Minibinder mutations against RaiA

The target was the ribosome-associated translation inhibitor RaiA from the Parcubacteria group.

Target sequence: MRLGNIKATNIELTPAIREYVEEKLAYLDELLPSDPSIMADVEVGKTTHHHQKGDVMRCEVNLQVPGALLRVEKTEKDLYKAIDKVKDHLARQIKDWRGRQIGKHRGPRPGKE

Starting binder: KKKKTYIVRIRRRYDDDDDDDNDKEYIDYTFTNDGDDDDDDDIIDLINDYKNDEDYDYYIYELQ

The predicted pose of the binder on its target:
Amino acid sequence: MRLGNIKATNIELTPAIREYVEEKLAYLDELLPSDPSIMADVEVGKTTHHHQKGDVMRCEVNLQVPGALLRVEKTEKDLYKAIDKVKDHLARQIKDWRGRQIGKHRGPRPGKE
Amino acid sequence: KKKKTYIVRIRRRYDDDDDDDNDKEYIDYTFTNDGDDDDDDDIIDLINDYKNDEDYDYYIYELQ
Repeated sequence: MRLGNIKATNIELTPAIREYVEEKLAYLDELLPSDPSIMADVEVGKTTHHHQKGDVMRCEVNLQVPGALLRVEKTEKDLYKAIDKVKDHLARQIKDWRGRQIGKHRGPRPGKE
Repeated sequence: KKKKTYIVRIRRRYDDDDDDDNDKEYIDYTFTNDGDDDDDDDIIDLINDYKNDEDYDYYIYELQ
């Protein structure tokens, strides 16, 4: 998988944050096929519009794979916890997407010339 | 001839922690109709995978 961007909103993107994100993306990359079109865009930062006060740290990943976009966003009081949850939920989405791809073989629609 | 693009959004239902509304996750599958209006078999197959699954909702959007 290619890393498209790591964007920080309302926080500084420190080396510690970048390294942690890259570590979690490396875990997800092990679940993905070797396809150069696969790309992840990451956003981390603060938000003030959470329903429960105190959960102000946010992580969002948009993972582009063949035929689909996998999106997860989590808000926690600890940014690293938000990143962990995003990684876990995205891993589930990858397995769902990949299960369809592995079992899939489709030609043109039946009845279409 | 006009191409149409459809997005089938698969959203997982939640969940026991009820941590407000921060479970904002989905998979958007993209389908392009080539204008013959008969290229919906892949969409139907996807929907069939989820329509009887209590853990998922699906939504269909046509891009204009």

All structures and effects on binding were computed rather than measured.

The first candidate put glutamate in place of the binder's Asp23 and asparagine in place of Asp39 and Asp49. Its predicted association with the target was on par with the starting design's. Only Asp49, in the helix, had made a lasting contact, a salt bridge to target Arg100. Neutral asparagine lost it, suggesting that it was dispensable. The original remained the working design.

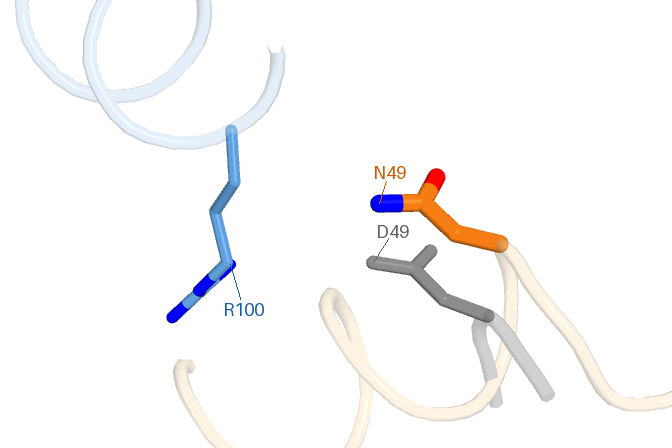
Asparagine in place of binder Asp49 near target Arg100, with the old side chain gray, the new one orange and target residues blue. Throughout, dashed lines are the polar contacts of just the one model drawn; only those that persist from model to model count as bonds in the text.

With glutamate in place of Asp20 and Asp38, the next candidate behaved in the model as an equivalent binder and was not kept. Both mutations preserved the charge at peripheral positions: binder Glu20 now grazed target Gln52, while position 38 lost a faint contact with target Arg109.

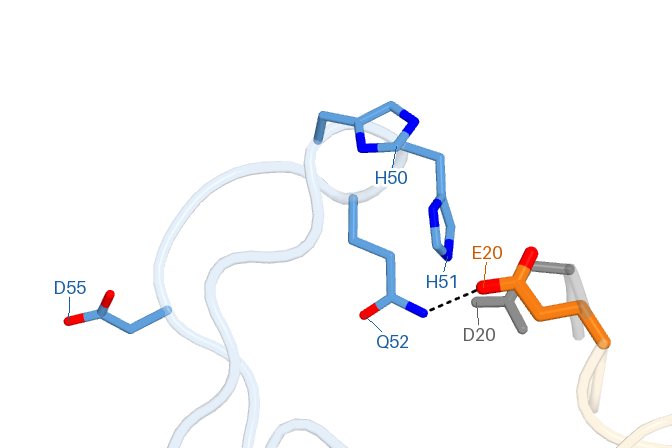
Glutamate in place of binder Asp20, with target His50, His51, Gln52 and Asp55.

Glycine in place of Tyr14, serine in place of Glu25 and valine in place of Asp45 had little predicted effect on binding and were dropped. The binder shifted and lost Tyr14's contact with target His89. On its second strand, Ser25 still touched target Val72 and hydrogen-bonded to the backbone of Glu73, but lacked glutamate's links to Lys74 and His89, which therefore seemed unnecessary.

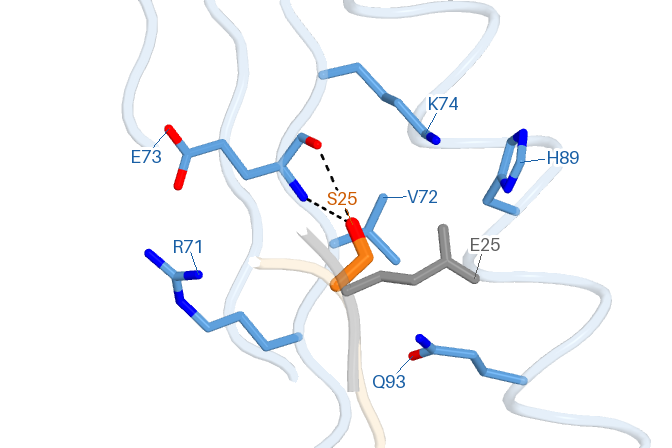
Serine in place of binder Glu25, with target Arg71 to Lys74, His89 and Gln93.

With leucine in place of Tyr14 and alanine in place of Asp42, the modelled grip neither tightened nor loosened, and the working design stood. Losing the binder's tyrosine against target His89 was again tolerated, while the backbone of binder Ala42 gained a hydrogen bond to target Arg100.

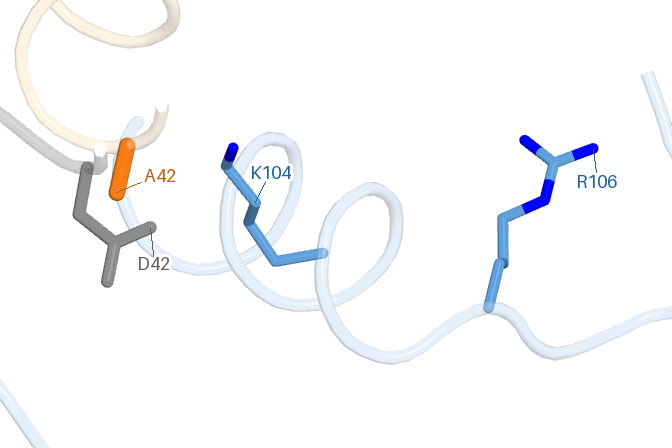
Alanine in place of binder Asp42, with target Lys104 and Arg106.

A candidate with histidine in place of Arg12, phenylalanine in place of Ile27 and serine in place of Asp37 was predicted to bind far less tightly and was discarded. It could not be placed reliably on the target. Binder Arg12 had lain against target Arg92, and Ile27 against target Leu70 and Gln93. A bulky ring may have fitted poorly at 27, though that mutation was never isolated.

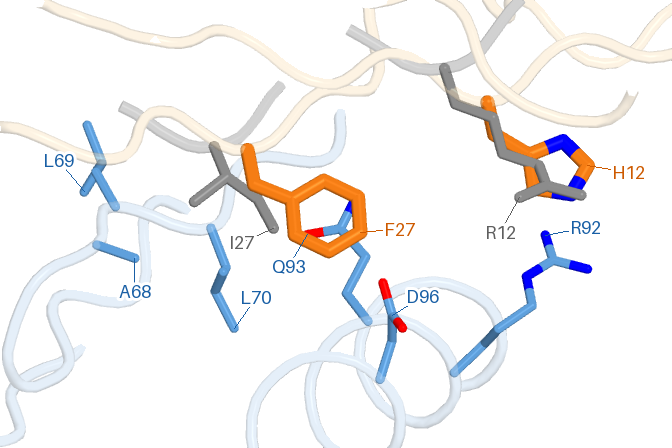
Phenylalanine in place of binder Ile27 and histidine in place of Arg12, with target Ala68 to Leu70, Arg92, Gln93 and Asp96.

Swapped into the working design, asparagine in place of Asp38 and valine in place of Asp40 did not appreciably alter predicted binding and were not retained. Neither new helix residue engaged the target. The binder shifted and formed salt bridges from its Asp15 and Asp18 to target Arg92 and Lys74, without evident benefit.

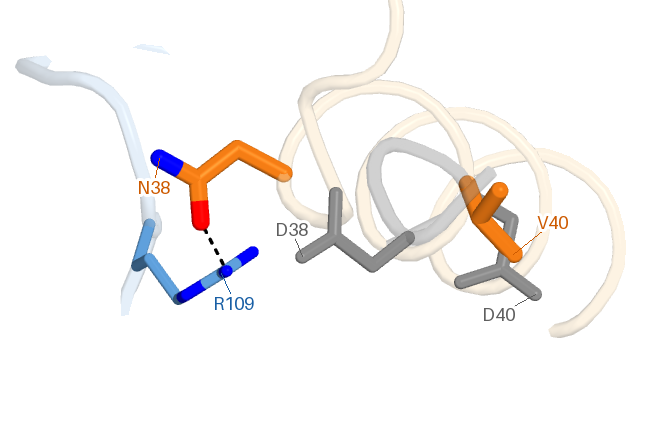
Asparagine in place of binder Asp38 and valine in place of Asp40 near target Arg109, with the old binder laid onto the new pose.

For the binder carrying valine in place of Glu25 and methionine in place of Ile43, predicted association was favored, and this became the working design. Binder Val25 gave up the polar links to target Lys74 and His89 but stayed against Val72. Valine suits both a strand and a nonpolar neighbor, making it the likelier cause, although Met43, which made no lasting target contact, could have contributed.

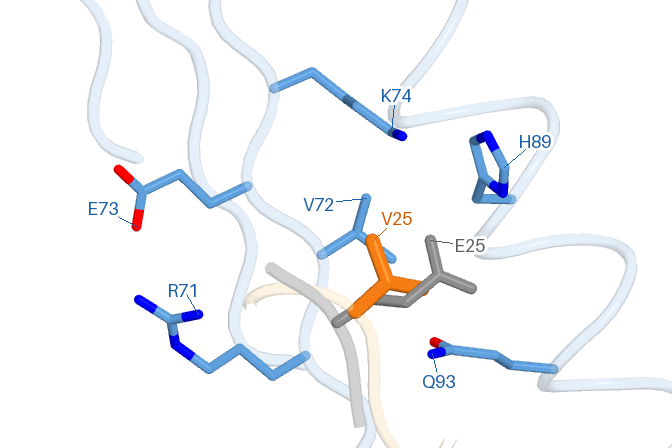
Valine in place of binder Glu25, with target Arg71 to Lys74, His89 and Gln93.

With tryptophan in place of Asp21, glutamate in place of Lys24 and glutamine in place of Tyr29, the next candidate behaved in the model as a severely compromised binder and was rejected. No dependable complex emerged. Binder Asp21 had contacted target Lys74 and Thr75, Lys24 had formed a salt bridge with target Glu73, and Tyr29 had rested against target Ala68 and Arg100. Charge reversal at 24 or loss of the ring at 29 could each have mattered.

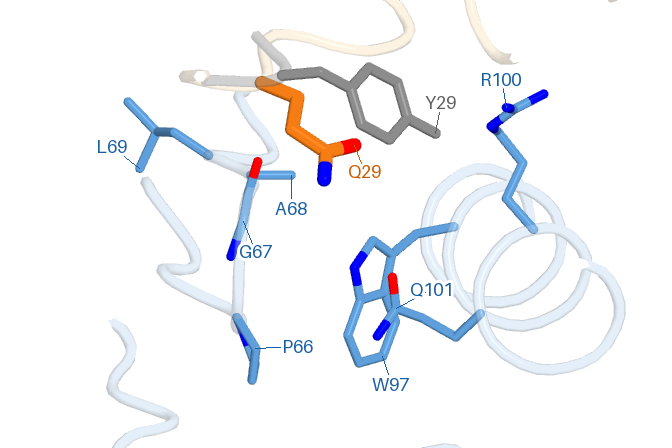
Glutamine in place of binder Tyr29, laid onto the earlier pose, with target Pro66 to Leu69, Trp97, Arg100 and Gln101.

Tyrosine in place of Asp17, methionine in place of Asp28 and aspartate in place of Leu46 greatly weakened predicted binding and were dropped. The binder's position became uncertain. Its Asp17 had formed salt bridges with target Lys74 and Lys85, Asp28 had paired through its backbone with target Leu69, and Leu46 had leaned on target Arg100. Aspartate may have been a poor substitute for that nonpolar helix surface.

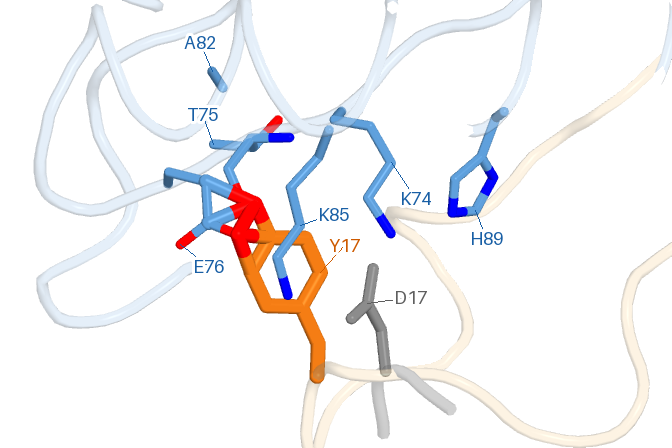
Tyrosine in place of binder Asp17, with target Lys74 to Glu76, Ala82, Lys85 and His89.

With aspartate in place of Tyr26, leucine in place of Tyr29 and tyrosine in place of Asp42, the modelled grip loosened sharply, and the working design stood. The binder shifted. Its Asp26 kept the backbone pairing with target Arg71 and added a salt bridge, but lost the ring contact and the bond to target Gln93. Binder Leu29 no longer reached target Arg100, and Tyr42 traded a salt bridge to target Lys104 for contact with Gln101. Aromatic rings lying along the target's arginines may have been worth more than an added charge pair.

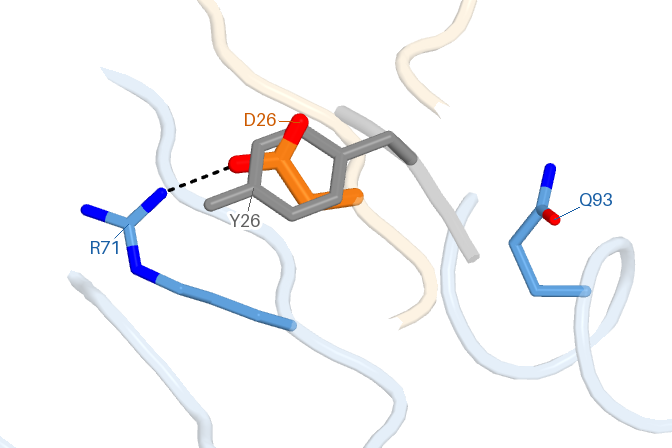
Aspartate in place of binder Tyr26, with target Arg71 and Gln93.

A candidate with glutamate in place of Asp19, isoleucine in place of Val25 and methionine in place of Leu46 was expected to bind about as tightly as the working design and was not kept. Binder Ile25 touched target His89 as well as Val72, Met46 preserved the contact with target Arg100, and Glu19 no longer sat near the like-charged target Glu76. Positions 25 and 46 apparently tolerated similar nonpolar residues.

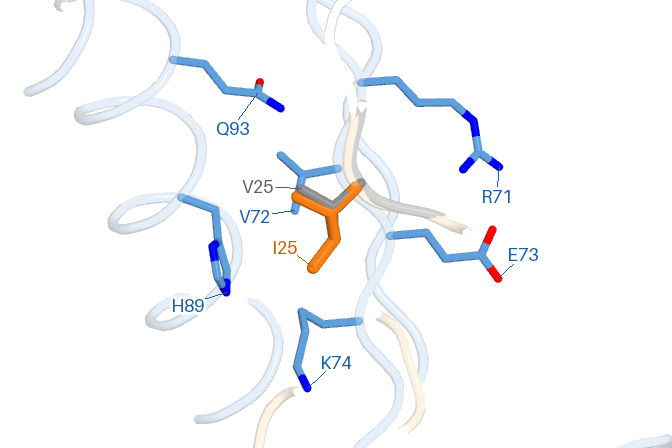
Isoleucine in place of binder Val25, with target Arg71 to Lys74, His89 and Gln93.

Swapped into the working design, glutamate in place of Asp15, asparagine in place of Asp20 and leucine in place of Asp28 strongly impaired predicted binding and were discarded. Binder Leu28 kept the backbone pairing with target Leu69 and added side-chain contact. However, Glu15 lost aspartate's hydrogen bond to target His89, and the binder shifted, its Tyr29 and Leu46 leaving target Arg100. That rearrangement may have outweighed the new contacts.

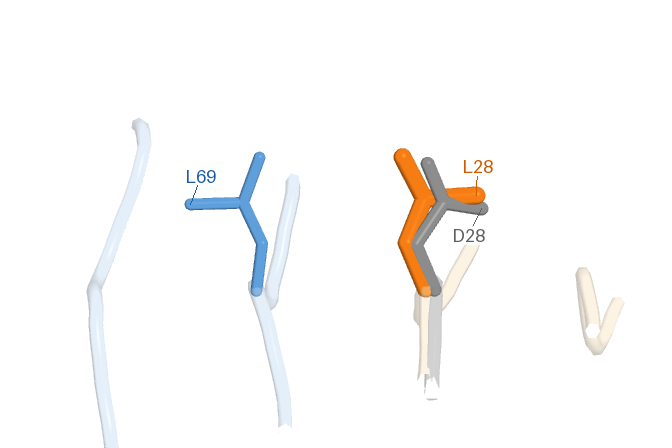
Leucine in place of binder Asp28, with target Leu69.

For the binder carrying tyrosine in place of Asp20, valine in place of Tyr26 and isoleucine in place of Asp28, predicted association was heavily disfavored, so nothing was carried forward. No convincing binding mode was found. Binder Asp20 had been free of lasting contacts, so suspicion fell on the strand, where Tyr26 and Asp28 had paired with target Arg71 and Leu69.

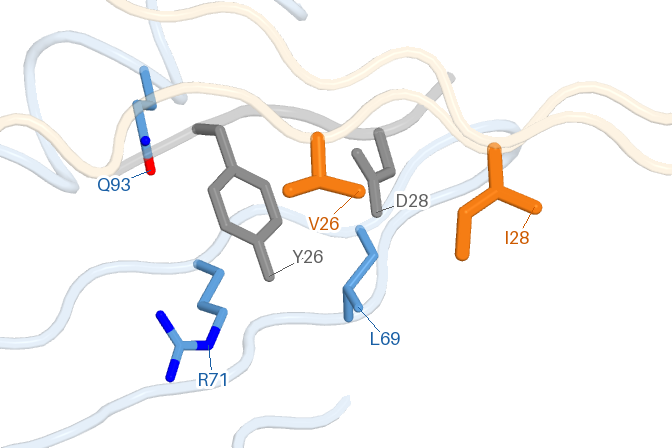
Valine in place of binder Tyr26 and isoleucine in place of Asp28, laid onto the earlier pose, with target Leu69, Arg71 and Gln93.

With proline in place of Lys2 and Asp21 and glutamate in place of Asp17, the next candidate behaved in the model as an improved binder and became the working design. None of the new residues held the target, and the old loop contacts from positions 17 and 21 to target Lys74, Thr75, Lys85 and His89 disappeared. The binder shifted, gaining hydrogen bonds from Asp23 to target Thr75 and from Tyr26 to target Arg71. Pro21 may have stiffened the loop favorably, though its effect was not isolated.

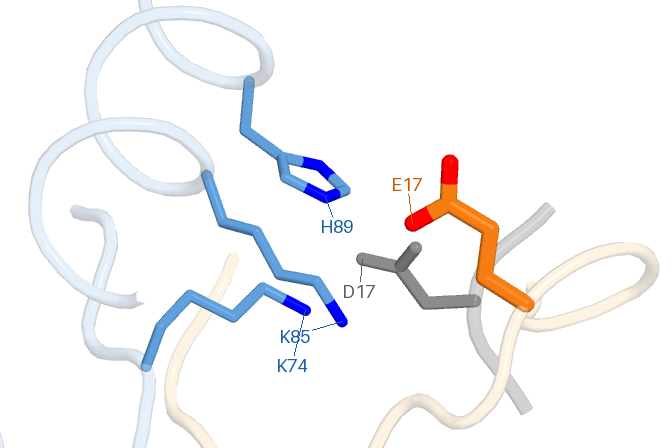
Glutamate in place of binder Asp17, with target Lys74, Lys85 and His89.

Tyrosine in place of Arg12, asparagine in place of Asp28 and proline in place of Thr30 weakened predicted binding and were rejected. Binder Tyr12 replaced a like-charge pairing with a hydrogen bond to target Arg92, and Asn28 stayed paired with target Leu69. Proline, having no backbone amide hydrogen, lost Thr30's bond to target Gly67, which plausibly frayed the end of the strand pairing.

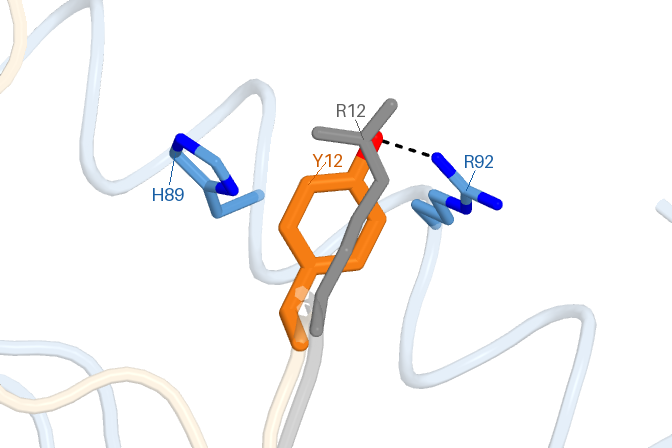
Tyrosine in place of binder Arg12, with target His89 and Arg92.

With glycine in place of Lys1, tyrosine in place of Phe31 and leucine in place of Asp40, the modelled grip tightened, giving a new working design. None of these positions engaged the target before or after, and a salt bridge from binder Asp18 to target Lys85 was lost. The contacts did not explain the gain.

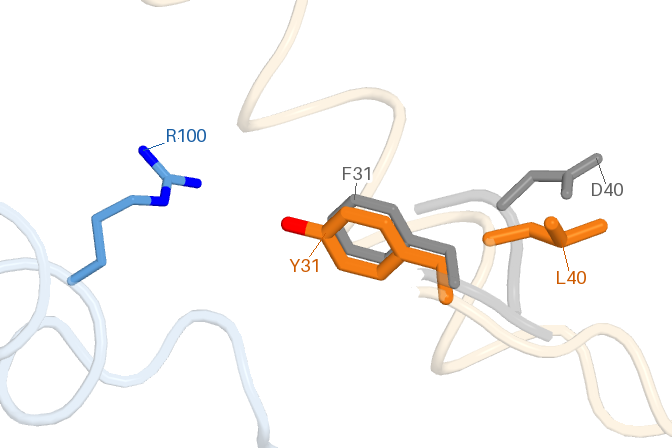
Tyrosine in place of binder Phe31 and leucine in place of Asp40, with target Arg100.

A candidate with arginine in place of Tyr26 and phenylalanine in place of Tyr56 was predicted to bind far less tightly and was dropped. It had no reliable placement. Binder Tyr56 had only brushed target Asp96, whereas Tyr26 had lain along target Arg71 and hydrogen-bonded to it. Losing that ring and setting arginine beside arginine seemed the likelier cause.

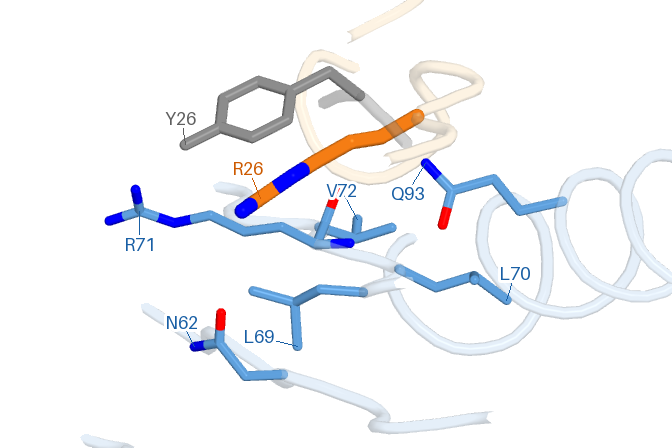
Arginine in place of binder Tyr26, laid onto the earlier pose, with target Asn62, Leu69 to Val72 and Gln93.

The best design overall was the last working design, which carried Gly1, Pro2, Glu17, Pro21, Val25, Tyr31, Leu40 and Met43. It had a confidently modelled interface and was predicted to bind far better than the start.

Final binder: GPKKTYIVRIRRRYDDEDDDPNDKVYIDYTYTNDGDDDDLDDMIDLINDYKNDEDYDYYIYELQ

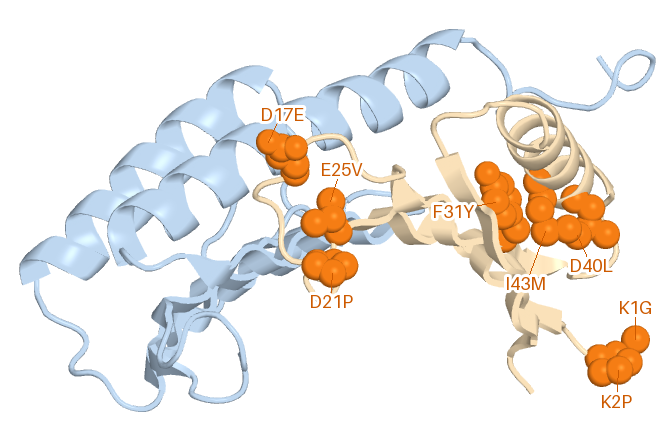
The final complex, with the target pale blue, the binder pale orange and side chains that differ from the start as orange spheres.

The predictions favored a binder that paired backbone to backbone with the target's edge, through binder positions 24, 26, 28 and 30 opposite target Glu73, Arg71, Leu69 and Gly67. The favored side chains were valine or isoleucine at 25 against target Val72, tyrosine at 26 along Arg71, isoleucine at 27 against Leu70 and Gln93, and tyrosine at 29 with leucine or methionine at 46 against Arg100. Aspartate was favored at 28, although only its backbone bonded to the target.

The predictions argued against replacing binder Tyr26 or Asp28, removing the ring at 29, or introducing phenylalanine at 27, proline at 30 or aspartate at 46, though each was seen only alongside other mutations. Salt bridges from the binder's loop and helix came and went without tracking predicted binding, so the models favored preserving the paired strand and its nonpolar and aromatic contacts over adding charge pairs.